# Reading a minibinder interface on a cAMP-binding domain

Our target was a cAMP-binding domain from Alphaproteobacteria, of the kind found in CRP and in the regulatory subunits of cAMP-dependent protein kinases. The site centred on a loop near its N-terminus and the neighbouring strands, where hydrophobic side chains lay among charged ones.

The target sequence: MSDSLARKTQPQLDESLLVHLPPFSKLETRQIRAILDQATTRRIEEGAAIFDEGAPAERFYLLLDGYVRVVRLSPTGERITALHIPPGQLLGIARALGRTDYPATAVAAAESIVLSWPTRLWDSFVAEYEGFSTETYAVVGQRLEEMSERIMELATQHVEQRVANSLLRLINQTGRKVAGGIEIDFPITRQDLSEMTGTTLHTVSRLLSGWEKQGLVKSQRKRIMVCDAHALVVLSQP

The starting design, a helical minibinder of 79 residues: MSREKRILYYLSDDQEYWELHREARKAYKAYLRQLAYMQREGDNSGKARRKLERALRELKKAKRELDEYADRKLAEAES

Backbone model:
Amino acid sequence: MSDSLARKTQPQLDESLLVHLPPFSKLETRQIRAILDQATTRRIEEGAAIFDEGAPAERFYLLLDGYVRVVRLSPTGERITALHIPPGQLLGIARALGRTDYPATAVAAAESIVLSWPTRLWDSFVAEYEGFSTETYAVVGQRLEEMSERIMELATQHVEQRVANSLLRLINQTGRKVAGGIEIDFPITRQDLSEMTGTTLHTVSRLLSGWEKQGLVKSQRKRIMVCDAHALVVLSQP
Amino acid sequence: MSREKRILYYLSDDQEYWELHREARKAYKAYLRQLAYMQREGDNSGKARRKLERALRELKKAKRELDEYADRKLAEAES
Repeated sequence: MSDSLARKTQPQLDESLLVHLPPFSKLETRQIRAILDQATTRRIEEGAAIFDEGAPAERFYLLLDGYVRVVRLSPTGERITALHIPPGQLLGIARALGRTDYPATAVAAAESIVLSWPTRLWDSFVAEYEGFSTETYAVVGQRLEEMSERIMELATQHVEQRVANSLLRLINQTGRKVAGGIEIDFPITRQDLSEMTGTTLHTVSRLLSGWEKQGLVKSQRKRIMVCDAHALVVLSQP
Repeated sequence: MSREKRILYYLSDDQEYWELHREARKAYKAYLRQLAYMQREGDNSGKARRKLERALRELKKAKRELDEYADRKLAEAES
């Protein structure tokens, strides 16, 4: 009793901030509160790992703010980016994949803030919160489809739309209005963008150079600015 | 088109929109950083809790102002 009361005096995330996220969108406020009461909020520095490939999967996470790269090491030690995780998505969900260890390393591409839970709670969350499992499996399915699209990505129109959509998402989430356009408010390179979009560096560089000549973007070593968001929205449509 | 794309299509050059966006983003980060700090340090003092509550109020206000402005401007642009 007393330990439970002491824990309930700890600060917790306001549940109204989660009601629209897929894993929680079909849950009642009191159910979201119960899930949050078991969470810990953590701040992760840019470049730091949230979890490492091969480590025991003792926790799963929800990204609240920032951006996460999911990477694996090749046999020769090269980093191969498998996924990019935007705010609002779960990560480190090894239990849902039938695993006991993390299959990849999650690295904060920008300063990030996460919620985390012990993995042992996964089965109870799935069992007790009907909408949680349905929406969580939908997210897993979408991520598998995105990985499949990366493997088959060679069409110029798909690549162009994908890169445009990525830039629009980034400026919507982290954009800062500056003279000349909207700048992504963290260090990002053409290599980073190629990994985020599942596109070769050569292709991304070609697209950005062409768009820069058209006045749509401006790309420097660690900064990307969208100069004409209207034009990028048009390019992002089928 | 998604609401986010409609905003960028119609409002990307709207100075007031980006001012409100900046304030909302700043408020969101401030709230989350305060929460993370309190849990990391075990600081559940009344002072820390009041700071967190104030940050949350400012966040909700900033989000409401941003959303109301954006919805009004989108309605005007699309009418």

Every structure and outcome you will meet here was computed, and none was measured in an experiment.

At the start, the binder's second helix made most of the contacts, with the first and third helices contributing on either side. Each variant made one change to the running best, and that change was carried forward only if it improved the prediction.

## R25L

Following R25L, the binder was predicted to hold the target about as tightly as the starting design. Arg25, on the binder's second helix, had formed a salt bridge with target Asp65, hydrogen-bonded to the backbone of Gln173 and rested against Thr174. Leucine only grazed Asp65. Those polar contacts looked valuable, but apparently offered little net benefit. The starting design remained the running best.

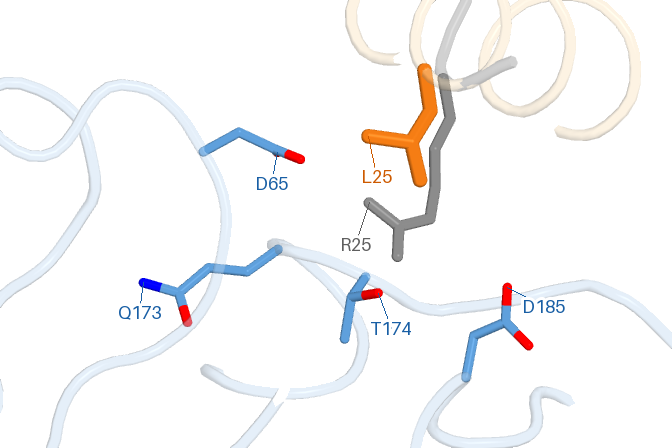
R25L beside target Asp65, Gln173, Thr174 and Asp185, with the old side chain gray, the new one orange and target residues blue. The close-ups each come from a single predicted structure, whose polar contacts are dashed; the text counts only contacts that most of the models share.

## R40E

When R40E was introduced, the modelled complex was much tighter. Arg40, near the end of the binder's second helix, had made no lasting contact with the target, whereas glutamate hydrogen-bonded to the backbone of target Arg43. Notice that the target had another arginine next door, Arg42, so a negative side chain probably also suited the local charge. This variant became the running best.

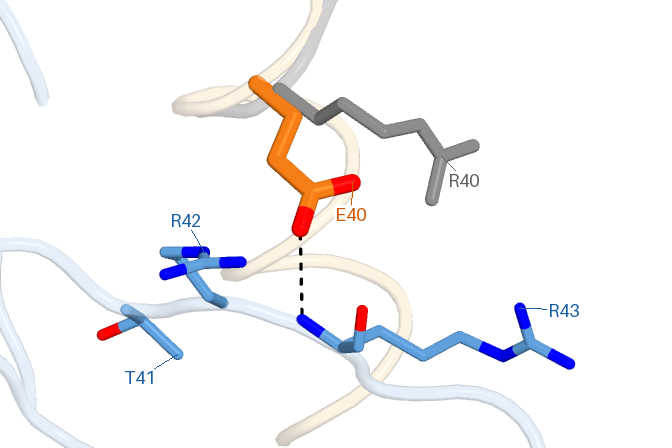
R40E beside target Thr41, Arg42 and Arg43.

## A36H

With A36H, the binder was expected to bind much as before. Its Ala36 had sat against the target strand at Thr41, Arg42 and Arg43. Histidine kept that packing and added a hydrogen bond to Thr41, but binder Arg25 and Arg33 lost their salt bridges to target Asp65 and Glu111, respectively. Gains and losses may have cancelled, and alanine stayed.

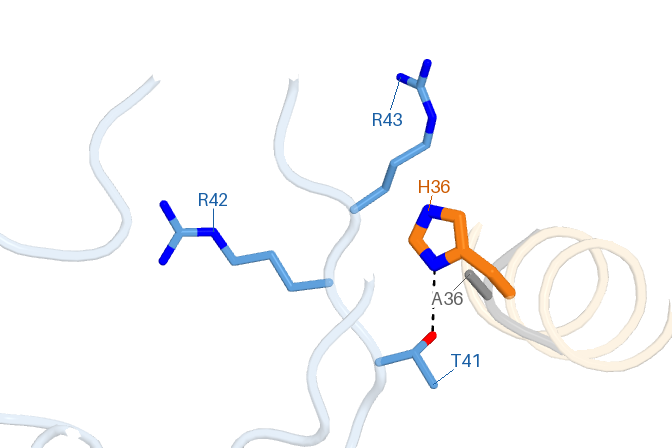
A36H with target Thr41, Arg42 and Arg43.

## W18K

Following W18K, predicted binding was tighter. Trp18, early in the binder's second helix, had lain against target Lys177 and Ile182, while lysine scarcely reached Lys177. Elsewhere, binder Ser12 gained packing and a hydrogen bond with Lys177, binder Arg25 gained a salt bridge to target Asp185, and the first helix lost some contacts. The benefit may have come from that resettling, since the lysine's own contacts did not explain it. W18K joined R40E in the running best.

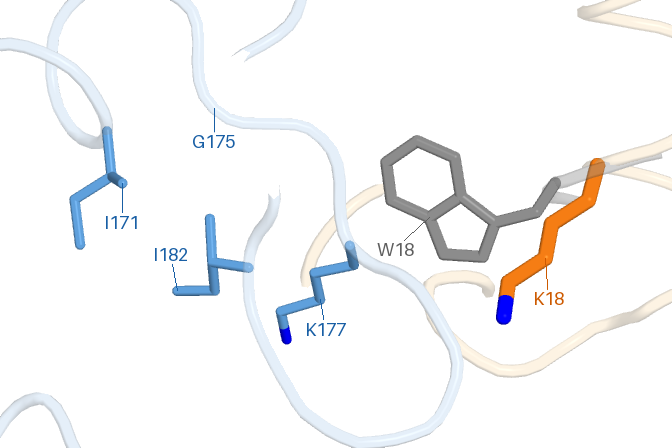
W18K among target Ile171, Gly175, Lys177 and Ile182.

## Y28R

When Y28R was introduced, the computed affinity was essentially no different. Binder Tyr28 had packed against target Leu64 and Asp65 and hydrogen-bonded to the Leu64 backbone. Arginine preserved that bond and exchanged the packing for a salt bridge with Asp65. It seemed an even trade, and the change was not carried forward.

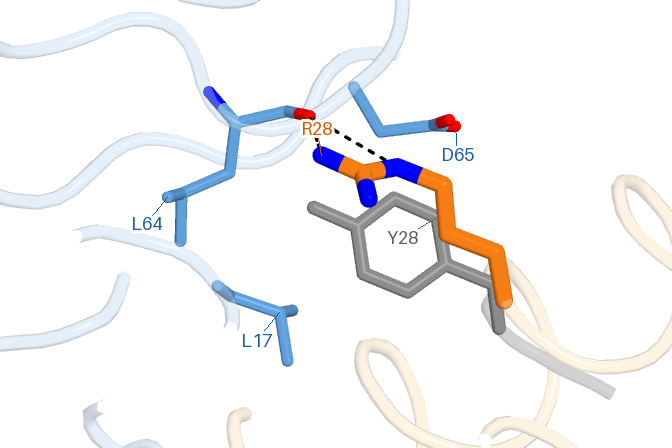
Y28R near target Leu17, Leu64 and Asp65.

## Y31G

With Y31G, the binder was predicted to bind far less avidly. Tyr31, in the middle of its second helix, had leaned on target Leu17 and hydrogen-bonded to the backbone of Asp14. The glycine variant could not be placed reliably on the target, so we had no new contacts to read. Glycine removes the side chain and tends to destabilize helices, and either effect could have mattered.

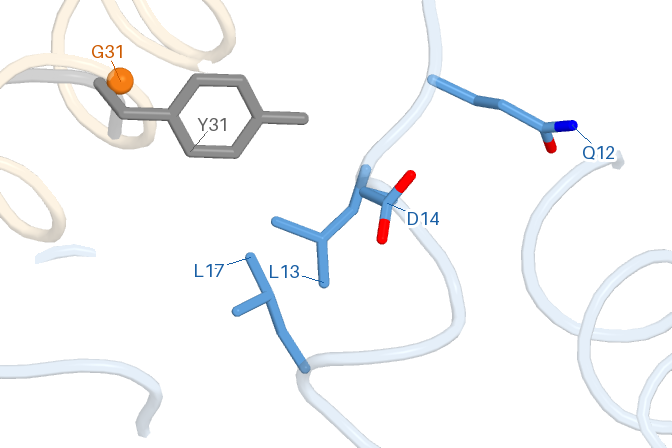
Y31G laid onto the earlier design's pose, with target Gln12, Leu13, Asp14 and Leu17.

## E23N

Following E23N, predicted binding stayed level with the running best. Neither glutamate nor asparagine at this position in the binder's second helix made steady contact with the target. The hydrogen bond from binder Ser12 to target Lys177 disappeared without evident cost, which suggested it was dispensable. The binder kept Glu23.

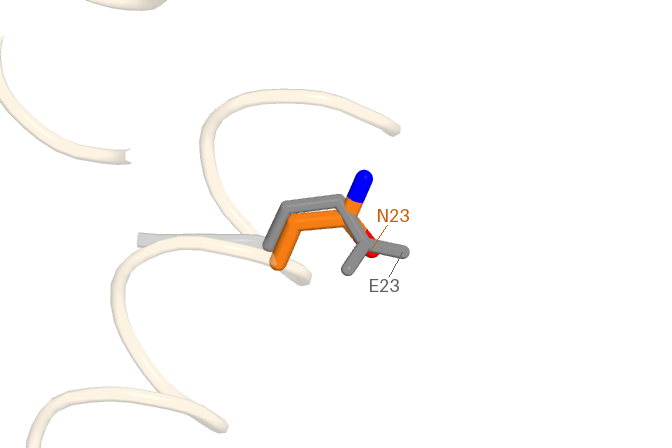
E23N on the binder, with no target residue near enough to be drawn.

## Q39R

When Q39R was introduced, the modelled complex was weaker. Binder Gln39 had linked the target's loop and strand through hydrogen bonds to the backbones of Pro11 and Thr41. Arginine kept the Pro11 bond, added bonds to target Gln10 and the Ala39 backbone, and packed more widely, but it gave up the Thr41 bond. Other losses included the salt bridge from binder Arg25 to target Asp185. The longer side chain perhaps fitted this junction less well, despite touching more of it.

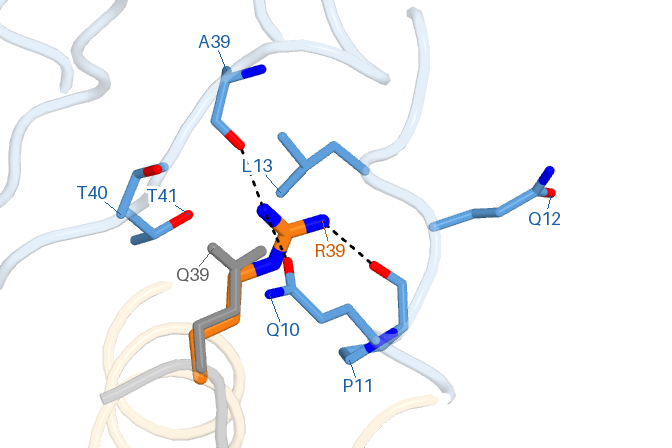
Q39R between target Gln10 to Leu13 and target Ala39 to Thr41.

## Y31L

With Y31L, expected binding fell sharply, and no trustworthy pose emerged. Leucine is hydrophobic and comfortable in a helix, so flexibility alone could not account for both results at this position. More likely, the binder needed tyrosine's ring against target Leu17, its hydroxyl within reach of the Asp14 backbone, or both.

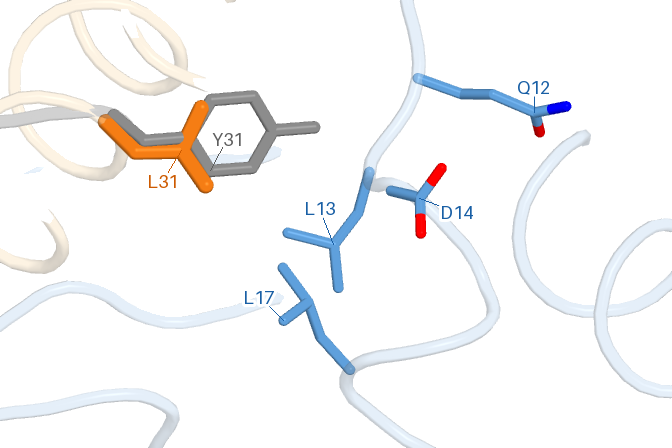
Y31L superimposed on the earlier design's pose, beside target Gln12, Leu13, Asp14 and Leu17.

## A36P

Following A36P, the binder was predicted to bind far less tightly. Alanine had touched target Thr41 and Arg42, but proline retained only Thr41, and binder Gln39 lost its hydrogen bond to the backbone of target Pro11. Remember that the larger histidine had been tolerated here. The likely trouble was therefore proline's backbone, which lacks an amide hydrogen and tends to bend a helix.

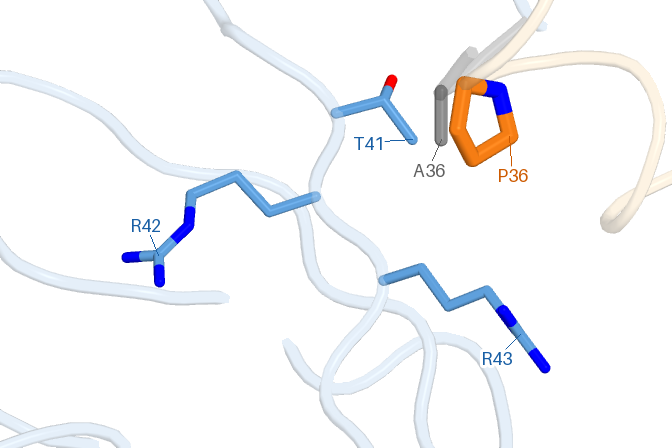
A36P alongside target Thr41, Arg42 and Arg43.

## L32W

When L32W was introduced, the computed complex was far weaker. Binder Leu32 had nestled against target Leu64 and Ile113, a hydrophobic patch in the middle of the site. With tryptophan, the binder's placement became uncertain. The bulky ring may have kept the helix from seating, though there was no dependable pose to confirm that.

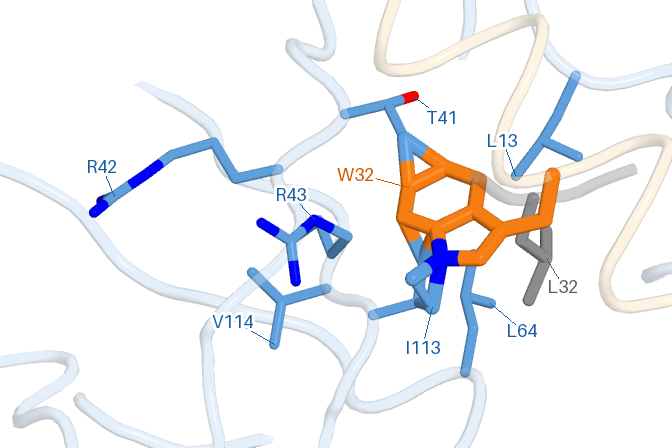
L32W with nearby target residues, including Leu13, Thr41, Leu64 and Ile113.

## Y31H

With Y31H, the binder was expected to bind less avidly. Histidine lost tyrosine's hydrogen bond to the backbone of target Asp14 and only brushed Leu13 and Leu17. Binder Leu56 also lost contact with Asp14. The penalty was milder than for glycine or leucine, suggesting that a smaller aromatic ring could do part of tyrosine's job. Tyr31 stayed in the binder.

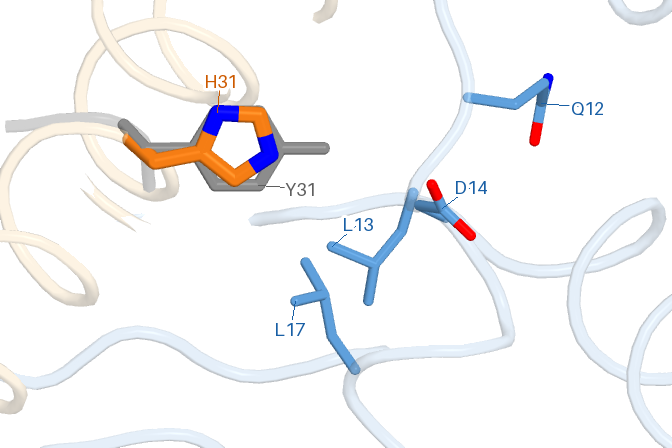
Y31H beside target Gln12, Leu13, Asp14 and Leu17.

## K29R

Following K29R, modelled binding was about as tight as in the running best. Binder Lys29 had formed a salt bridge with target Asp65, and arginine kept it while adding some packing, although binder Arg25 lost its bridge to target Asp185. Either positive side chain seemed to serve, and lysine was retained.

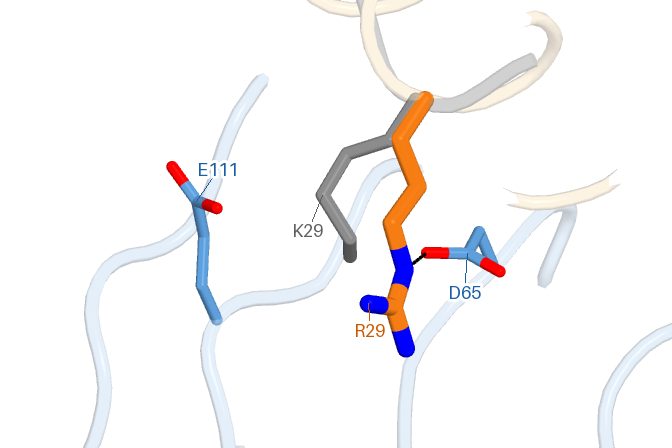
K29R near target Asp65 and Glu111.

## L32M

When L32M was introduced, the predicted complex was much weaker. Methionine still touched target Leu64, but contacted Leu13 in place of Ile113, and binder Ala36 came away from target Thr41. You might have called this a conservative change. Taken with the tryptophan result, it suggested that the patch favored leucine's compact, branched shape, and that being hydrophobic was not enough.

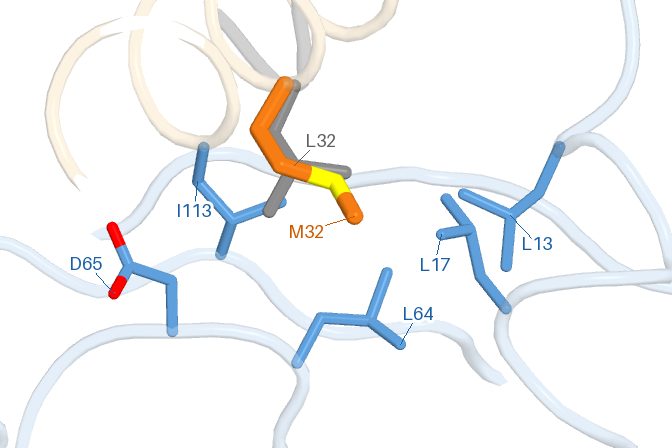
L32M among target Leu13, Leu17, Leu64, Asp65 and Ile113.

## E40L

With E40L, the binder was predicted to bind much less avidly. Leucine lost glutamate's hydrogen bond to the backbone of target Arg43 and found no stable contact of its own. That helped us interpret R40E. Had removing a positive charge been the whole benefit, leucine should have served too, so the carboxylate itself probably mattered. The binder kept Glu40.

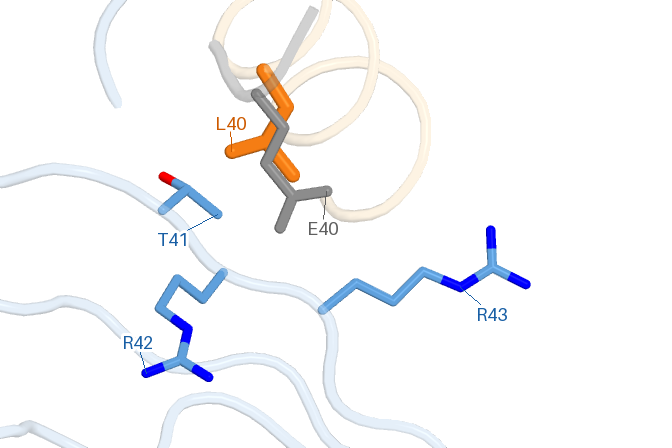
E40L beside target Thr41, Arg42 and Arg43.

## Q39H

Following Q39H, computed binding was tighter. Like glutamine, histidine hydrogen-bonded to the backbones of target Pro11 and Thr41, and it extended the packing from Thr41 to Gln10 and Thr40. Binder Tyr31 also gained contact with target Leu13, and binder Lys29 with target Asp65. Unlike arginine, the ring added packing while preserving both original backbone bonds, which plausibly explained the difference. Q39H was carried into the running best.

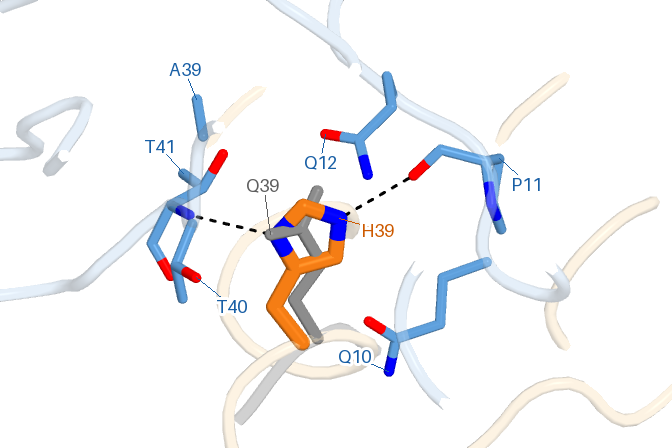
Q39H between target Gln10 to Gln12 and target Ala39 to Thr41.

## N44S

When N44S was introduced, the modelled complex was about as tight as before. Asn44, in the loop after the binder's second helix, had rested on target Gln10, which the shorter serine hardly reached. This contact at the rim apparently contributed little, and the running best stood.

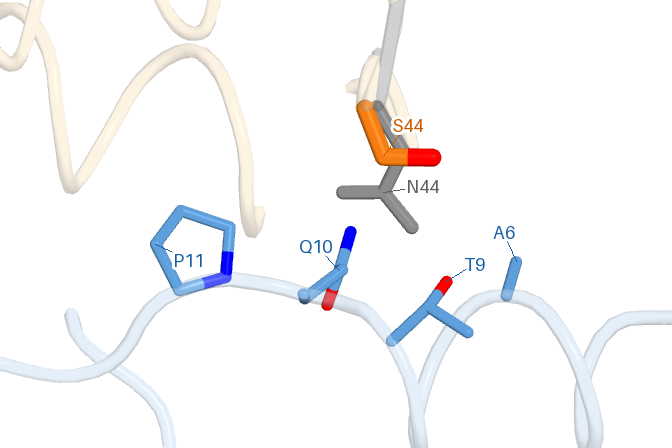
N44S near target Ala6, Thr9, Gln10 and Pro11.

## R49F

With R49F, expected binding was much the same. Arg49, on the binder's third helix, had hydrogen-bonded to the backbone of target Thr9, while phenylalanine lay against Pro11. Aromatic rings often pair well with proline, and that may have compensated for the lost bond. The change was not kept.

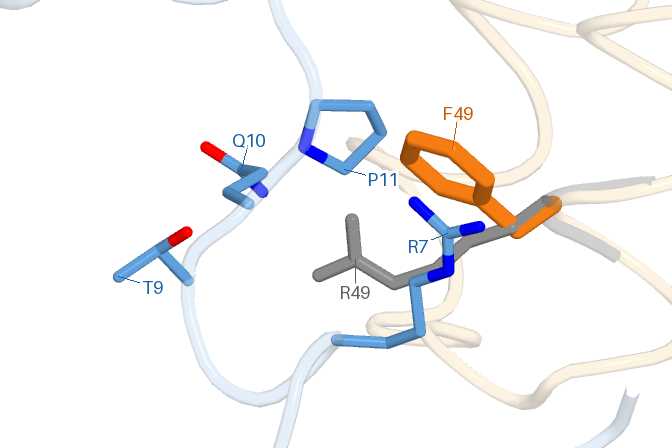
R49F beside target Arg7, Thr9, Gln10 and Pro11.

## R40E, W18K and Q39H together

The best design overall carried R40E, W18K and Q39H, and was predicted to bind far more tightly than the start, with a confidently modelled interface.

Its sequence: MSREKRILYYLSDDQEYKELHREARKAYKAYLRQLAYMHEEGDNSGKARRKLERALRELKKAKRELDEYADRKLAEAES

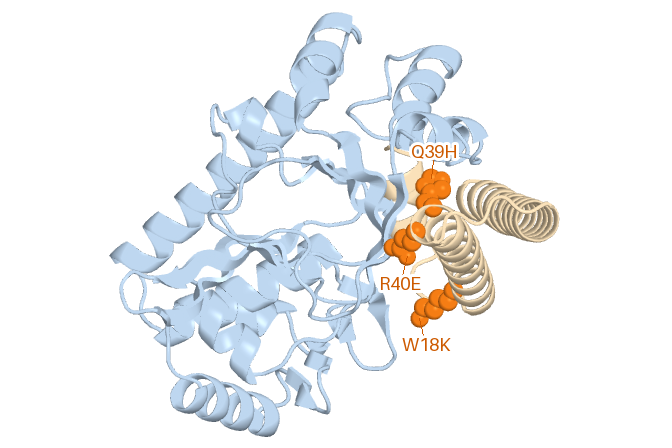
The whole final complex, with the target pale blue, the binder pale orange and the side chains that differ from the start as orange spheres.

So what did this target want from a binder? The predictions favored an unbroken second helix with closely fitted side chains at its centre: Tyr31 reaching target Leu13, Leu17 and the Asp14 backbone, and Leu32 seated on target Leu64 and Ile113. Toward the end of that helix, they favored hydrogen bonds to the target's backbone, with binder His39 linking target Pro11 and Thr41, and binder Glu40 meeting target Arg43 on a positively charged stretch. Lysine was also preferred to tryptophan at binder position 18, for less clear reasons.

Binder positions 23, 25, 28, 29, 44 and 49 each tolerated the one alternative tried, and position 36 accepted histidine. The choices to avoid, according to the predictions, were a smaller side chain at 31, tryptophan or methionine at 32, proline at 36, arginine at 39, and arginine or leucine in place of the glutamate at 40.